Biochemist: The target is a trafficking protein particle complex subunit from Pichiaceae: MSYYFVILGSTNEPLYELDIGTYRQNGDGSINFPAEINELKQFIANASLDILENVQFKSNQIFFKNIDSFYGYSIDIYLTQGNTKFVILTNCKNYDESIRQFCIEINEIYVKKILSPFYDSNTPIRSKVFDAKVRQLVKKYL

The starting binder is a nanobody: QVQLQESGGGLVQPGGSLRLSCAASGTDISKSLTGWYRQAPGKERELVASIYRRGRTYYAESVEGRFTISRDNVKNTLYLQMNSLKPEDTAMYYCRDLTKNSWGQGTQVTVSS

Predicted structure:
């Protein structure tokens, strides 16, 4: 089972991307995306925002689970207050609450990062400290 | 169930054009991620182009600028316009509904002088 996690900025540019293999059920953390999904995952993440536009102003939701599905994969979106989107593509089933909690804590570290005087807004996040914190949250929830 | 039927393949000279069609039933292509794949002799099947909701498109680098994917939601039909064809475009071309994980039977495109 695998996850693709991407942070899309206010103009939908990728700020951070991570491919995630699960350690659950004695997994070894290996990433098992089919080649076609691996080629399309960034396109799918961006295109899923079109579905979000149809629904986001009709509710007070900030976490949109299973907004679409492709080839046994589902897409969850967490909408931040700054119009940044956390998009998760996965073939894992019944992990929606874990994904929600992951996004909540990701948002806490993301907000601290973008408020830093050393960070240029809407630029790729290249911090190794940020990456390590994301990877700790991966192990905690995913 | 889902049925996908390709047509429009054939023999064409380098620099020529062809338009492939894929008639779909049992699926609503306006709500699906659909696309064209190709398989040349001795090679793996590869994605050529895809189209998603609101008409967002993706193209492989090898065909970008030369190929155009489109659809007619009324006819439930997917299209691939292939311009400036090269010998390396020679392949069996397949229509696929990625959302439903369904394949067509393929149509042959041959580009040779």
């Amino acid at each position: 089972m695998s996850y693709y996690f991407v942070i899309l900025g206010s103009t939908n540019e990728p700020l951070y991307e991570l491919d995630i293999g699960t350690y659950r059920q004695n997994g070894d953390g290996s990433i098992n995306f089919p080649a076609e999904i691996n080629e399309l995952k960034q396109f799918i993440a961006n295109a899923s925002l079109d579905i979000l536009e149809n629904v986001q102003f009709k509710s007070n939701q900030i976490f949109f689970k299973n907004i679409d599905s492709f080839y046994g994969y589902s897409i969850d979106i967490y909408l931040t207050q700054g119009n940044t989107k956390f998009v998760i593509l996965t073939n894992c089933k019944n992990y929606d609450e874990s994904i929600r909690q992951f996004c909540i804590e990701i948002n806490e570290i993301y907000v601290k990062k973008i408020l830093s005087p050393f960070y240029d807004s809407n630029t790729p996040i290249r911090s190794k400290v940020f990456d390590a914190k994301v990877r700790q949250l991966v192990k905690k929830y995913l | 169930q889902v049925q996908l039927q390709e047509s429009g393949g054939g023999l064409v000279q380098p620099g020529g054009s062809l338009r492939l069609s894929c008639a779909a039933s049992g699926t609503d292509i306006s709500k699906s991620l659909t696309g064209w794949y190709r398989q040349a002799p001795g090679k793996e099947r590869e994605l050529v182009a895809s189209i998603y909701r609101r008409g967002r498109t993706y193209y492989a680098e090898s065909v970008e600028g030369r190929f155009t994917i489109s659809r007619d939601n009324v006819k439930n039909t997917l299209y691939l316009q292939m311009n400036s064809l090269k010998p390396e475009d020679t392949a069996m071309y397949y229509c696929r509904d990625l959302t439903k994980n369904s394949w067509g039977q393929g149509t042959q495109v041959t580009v040779s002088s």

Where does it sit?

Structural biologist: On a helical stretch of the target, where hydrophobic Leu40, Phe43, Ile44 and Ala47 lie among acidic Glu36, Glu39, Asp50 and Glu53, and on the neighbouring Asp68, Phe70 and Tyr71. Numbering is sequential along each chain, not by an antibody scheme. All structures and changes in binding here are predicted rather than measured.

Biochemist: With the starting nanobody as our reference, what does Y52K do?

Structural biologist: Tyr52, in CDR2, rests against the target's Phe43 and Ala47 and hydrogen-bonds to Asp68. Predicted affinity falls sharply. No reliable pose emerges, but lysine probably suits this hydrophobic patch poorly.

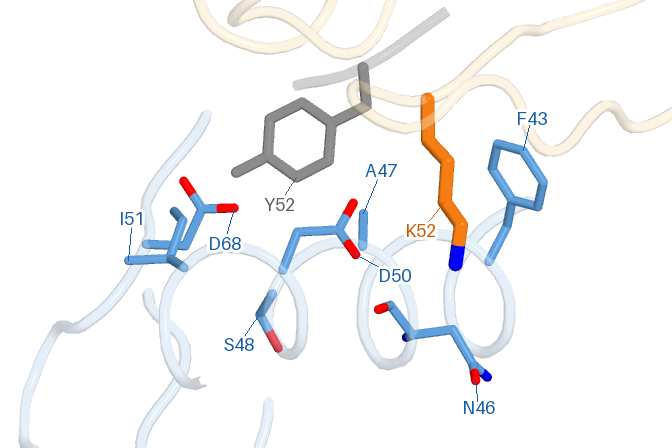
Y52K, with the old side chain gray, the new one orange and target residues, including Phe43, Ala47 and Asp68, blue. Only one of the repeated predictions is pictured each time, with dashes for its possible hydrogen bonds; a bond that most other predictions lack is treated as absent in the text.

Biochemist: And Y52F/R54K?

Structural biologist: This also changes CDR2's Arg54, which contacts the target's Asp50, salt-bridges to Glu53 and hydrogen-bonds to Asn54. The mutant is a far poorer predicted binder, with an uncertain pose. Losing Tyr52's hydroxyl may matter, though neither mutation is isolated.

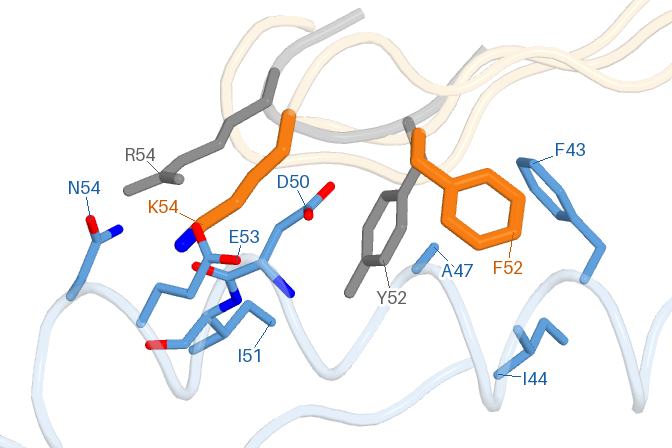
Y52F/R54K laid onto the reference pose, near target Phe43, Asp50 and Glu53.

Biochemist: What about R53N, between those two?

Structural biologist: Arg53 touches the target's Ile51 and forms a salt bridge with Asp68. Predicted affinity falls. The new contacts are unclear, but a short, neutral asparagine cannot supply that charge pair.

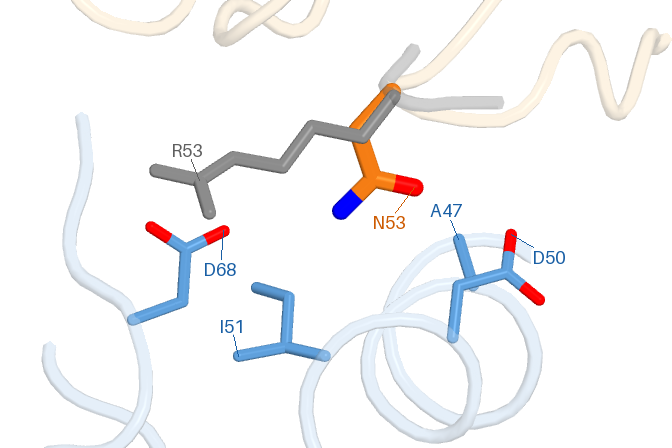
R53N beside target Ile51 and Asp68.

Biochemist: How does L33F/Y52M fare?

Structural biologist: Leu33, in CDR1, lies against the target's Ile44, near Tyr52's patch. This is a much poorer predicted binder, with no dependable pose. Either the added bulk or the lost tyrosine could be responsible.

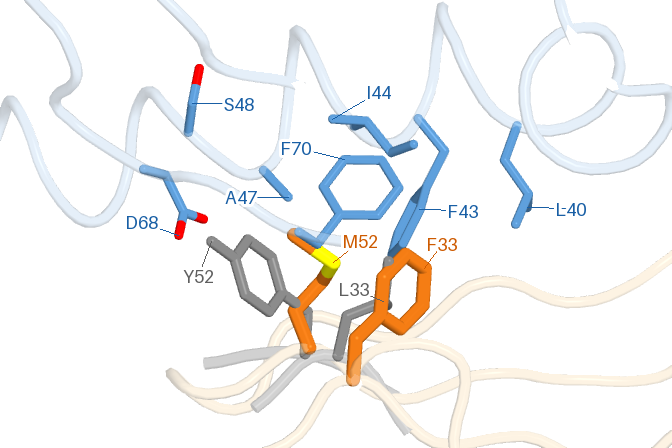
L33F/Y52M with target Phe43, Ile44 and Asp68.

Biochemist: What happens with T99Y?

Structural biologist: Thr99, in CDR3, only grazes the target's Ser69, Phe70 and Tyr71. Predicted affinity rises greatly, and this mutant becomes the reference. Tyr99 lies against the target's Phe70 and Asp68 and hydrogen-bonds to the latter, apparently filling space that threonine left unused. Elsewhere, binder Tyr37 gains a hydrogen bond to target Glu36 and binder Tyr52 reaches target Ser48 and Ile51, while binder Arg56 loses its packing against target Asp50.

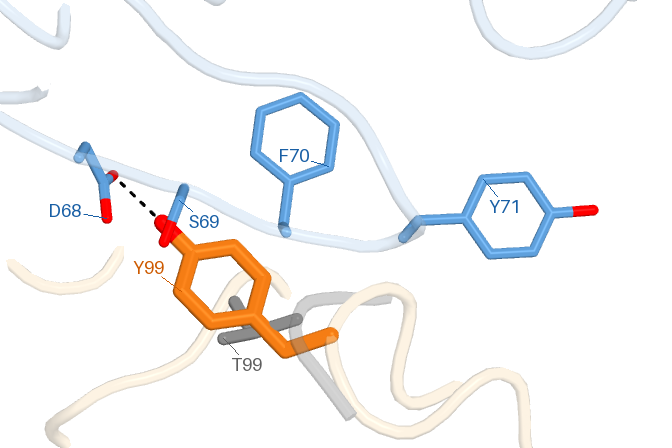
T99Y beside target Asp68, Phe70 and Tyr71.

Biochemist: And R56H on that background?

Structural biologist: Arg56, in CDR2, lies across the target's Phe43 and Ala47 and salt-bridges to Asp50. Predicted affinity falls steeply. Histidine touches all three, but the salt bridge becomes a hydrogen bond, which may be the cost in this background.

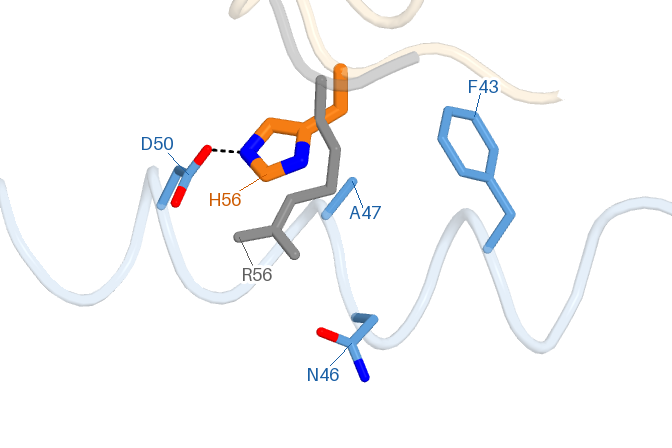
R56H with target Phe43, Ala47 and Asp50.

Biochemist: What about R56I?

Structural biologist: The same arginine contacts are at stake, and the mutant is a far poorer predicted binder. Its placement is uncertain, but isoleucine has no polar group to offer the target's Asp50.

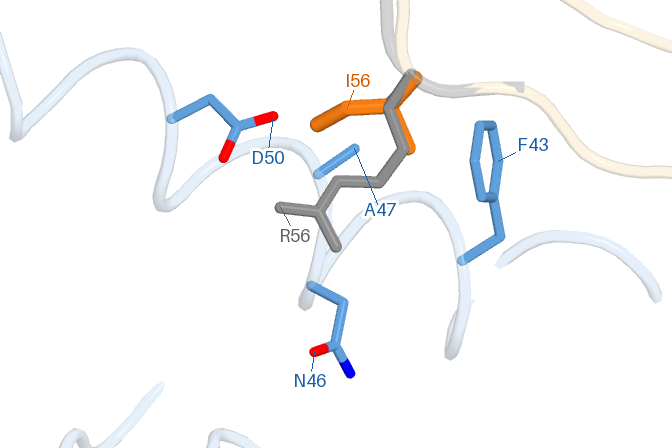
R56I laid onto the reference pose, near target Phe43 and Asp50.

Biochemist: And R53N/N101P?

Structural biologist: Arg53 pairs with the target's Asp68, and CDR3's Asn101 touches the target's Tyr71. Predicted affinity falls a long way, and the pose is unresolved. R53N was already unfavorable alone; proline might also distort CDR3.

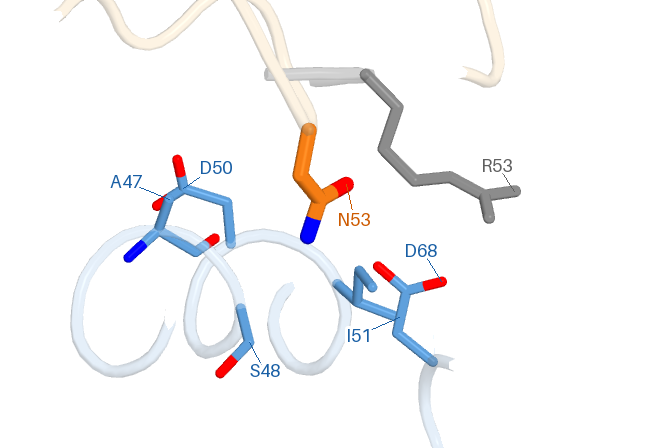
R53N laid onto the reference pose, near target Asp50 and Asp68.

Biochemist: What does S50G/Y52F do?

Structural biologist: CDR2's Ser50 just brushes the target's Leu40 and Phe43. Tyr52 now touches the target's Phe43, Ala47, Ser48 and Ile51 and still bonds to Asp68. The result is a much poorer predicted binder that cannot be placed reliably. The missing hydroxyl is again a suspect, though glycine could also loosen the backbone.

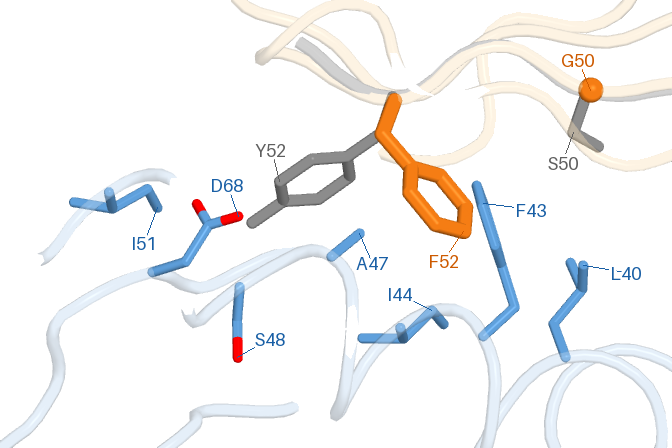
S50G/Y52F laid onto the reference pose, near target Leu40, Phe43 and Asp68.

Biochemist: How about Y58R?

Structural biologist: Tyr58, in CDR2, covers the target's Leu40 and Phe43. There is a large fall in predicted affinity. Without a trustworthy pose, I can only infer that this patch prefers a ring to a charge, despite the acids nearby.

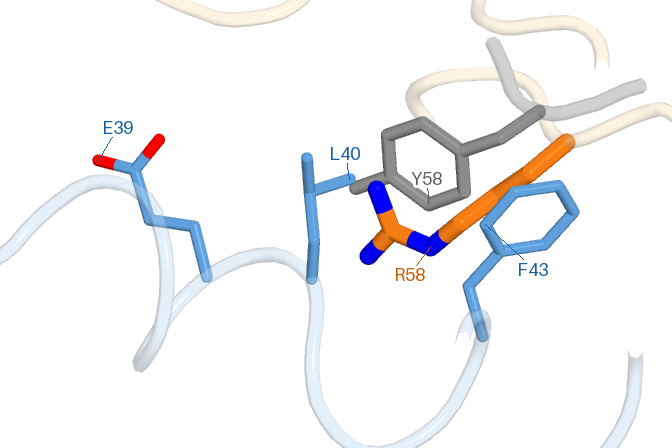
Y58R beside target Glu39, Leu40 and Phe43.

Biochemist: And R56G?

Structural biologist: That removes the side chain spanning the target's Phe43, Ala47 and Asp50. Predicted affinity falls heavily. The pose is unclear, but glycine presumably gives up both packing and polar contact.

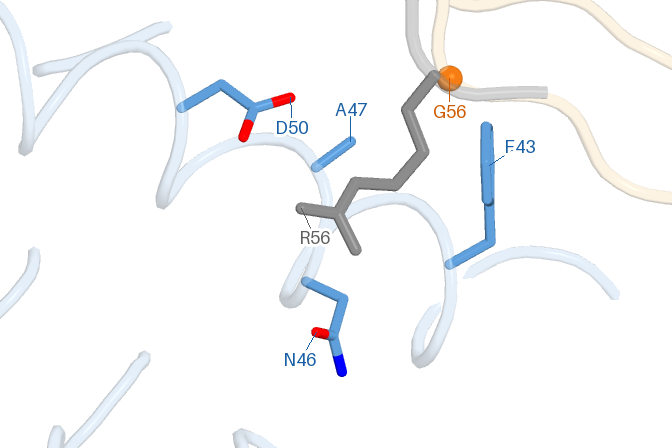
R56G with target Phe43, Ala47 and Asp50.

Biochemist: What of S50D/Y58F?

Structural biologist: Both binder residues face the target's Leu40 and Phe43, Ser50 only marginally. This is a far poorer predicted binder, with no settled pose. Aspartate may be unwelcome near a hydrophobic patch bordered by acids, or Tyr58's hydroxyl may matter.

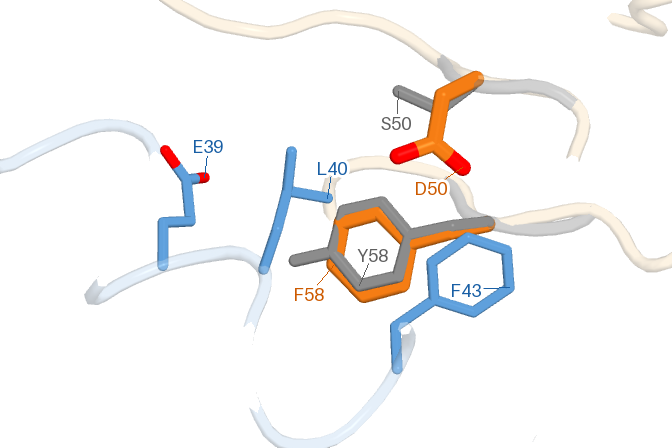
S50D/Y58F laid onto the reference pose, near target Glu39, Leu40 and Phe43.

Biochemist: And T57V/Y99F?

Structural biologist: CDR2's Thr57 scarcely meets the target's Phe43, while Tyr99 engages the target's Asp68 and Phe70. Predicted affinity falls sharply, leaving the pose in doubt. Phenylalanine cannot make tyrosine's hydrogen bond, although valine may share the blame.

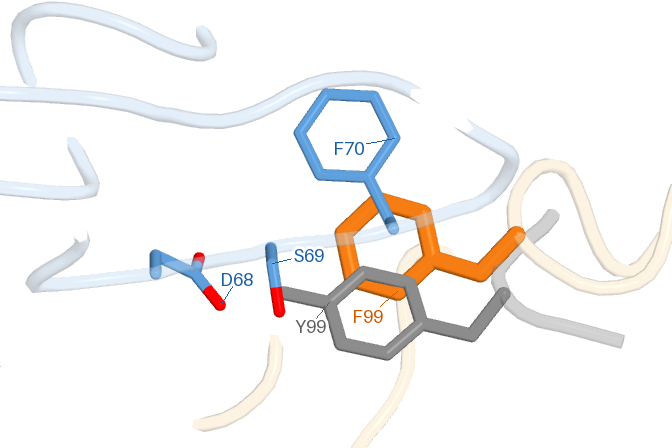
Y99F beside target Asp68, Ser69 and Phe70.

Biochemist: What about Y99H?

Structural biologist: This replaces the same tyrosine against the target's Asp68 and Phe70. The mutant is a better predicted binder and becomes the reference. His99 keeps both contacts and the hydrogen bond, while binder Tyr52 loses touch with target Ile51. The contacts don't explain the gain.

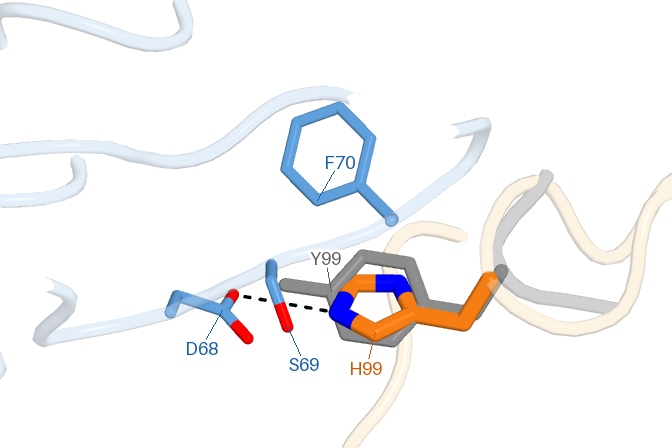
Y99H beside target Asp68, Ser69 and Phe70.

Biochemist: How does R54K/R56H fare?

Structural biologist: In this reference, Arg54 touches the target's Asp50, hydrogen-bonds to its backbone and salt-bridges to Glu53. Arg56 lies against the target's Phe43, Ala47 and Asp50, pairing with that aspartate. Predicted affinity rises, so both mutations join the reference.

Lys54 keeps the bridge to target Glu53 and has a backbone hydrogen bond with target Asp50. His56 retains the packing and hydrogen-bonds to that aspartate too. Binder Tyr52 gains target Ile44, and binder Arg53 gains target Ser48 and Asp50, so the loop may settle more snugly. Since R56H alone was strongly unfavorable, its effect seems to depend on Lys54, His99 or both.

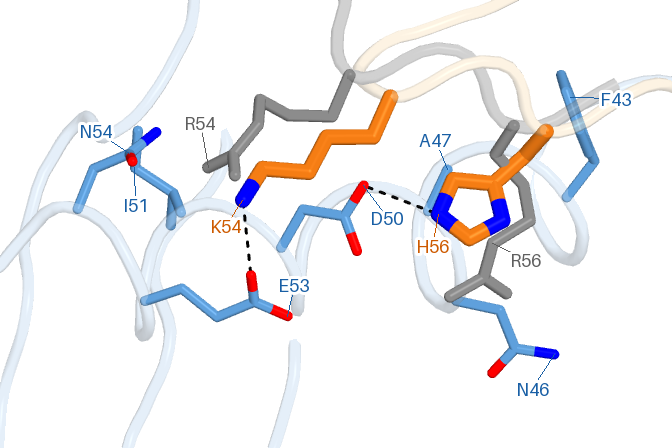
R54K/R56H with target Phe43, Ala47, Asp50 and Glu53.

Biochemist: And H99M?

Structural biologist: His99 touches the target's Phe70 and hydrogen-bonds to Asp68. Methionine makes a much poorer predicted binder. It keeps only Phe70, suggesting that the polar link matters. Binder Arg53 also loses target Ser48, and binder Leu98 loses target Phe70.

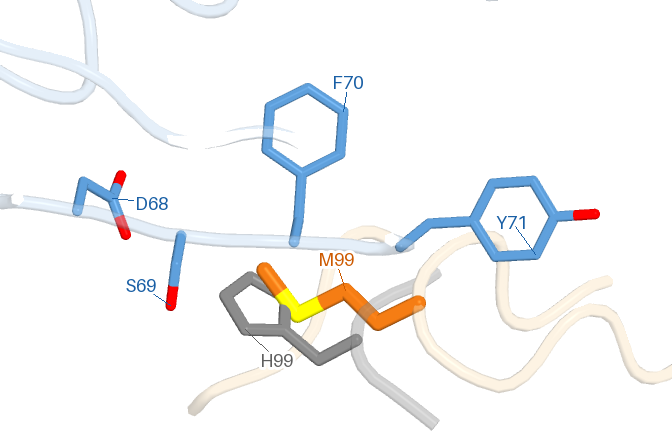
H99M beside target Asp68, Phe70 and Tyr71.

Biochemist: What does L33W do?

Structural biologist: Leu33 now nestles against the target's Ile44 and Phe70. Predicted affinity falls steeply. Tryptophan additionally reaches the target's Leu40 and Phe43, but binder Leu47, Tyr52 and Arg53 lose target Glu39, Ile44 and Ser48, respectively. Its bulk probably pries neighbouring contacts apart.

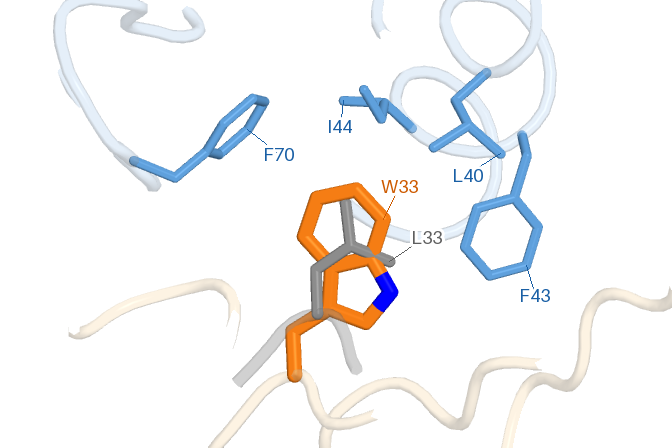
L33W with target Leu40, Phe43, Ile44 and Phe70.

Biochemist: Which design is best overall?

Structural biologist: The one carrying R54K/R56H/T99H, a far better predicted binder than the start, with a confidently modelled interface: QVQLQESGGGLVQPGGSLRLSCAASGTDISKSLTGWYRQAPGKERELVASIYRKGHTYYAESVEGRFTISRDNVKNTLYLQMNSLKPEDTAMYYCRDLHKNSWGQGTQVTVSS

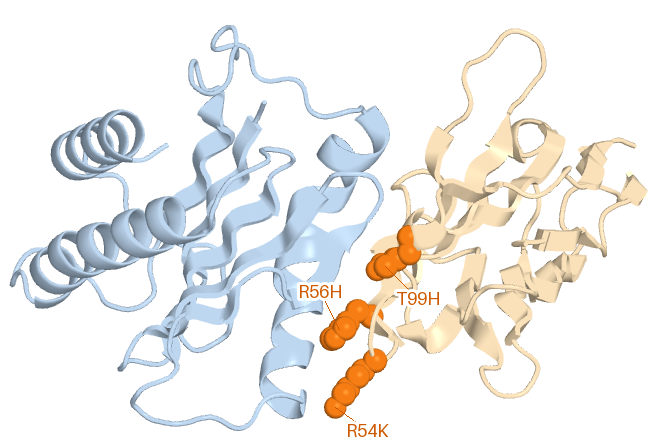
The final complex, with the target pale blue, the binder pale orange and side chains differing from the start as orange spheres.

Biochemist: So what does this target want from a binder?

Structural biologist: The predictions favor covering its hydrophobic patch with the binder's Tyr52, Tyr58 and a modestly sized Leu33, supported by framework Leu47. They also favor partners for the surrounding acids: binder Arg53 for target Asp68, Lys54 for target Glu53, and Arg96 and Tyr37, neither varied, for target Glu36. Binder position 56 should both pack and make a polar contact with target Asp50, using arginine or, alongside Lys54 and His99, histidine. Position 99 does best with a ring that meets target Phe70 and hydrogen-bonds to Asp68, histidine ahead of tyrosine.

They disfavor replacing Tyr52, Arg53 or Tyr58, putting tryptophan at 33, and leaving 56 or 99 without a hydrogen-bonding side chain.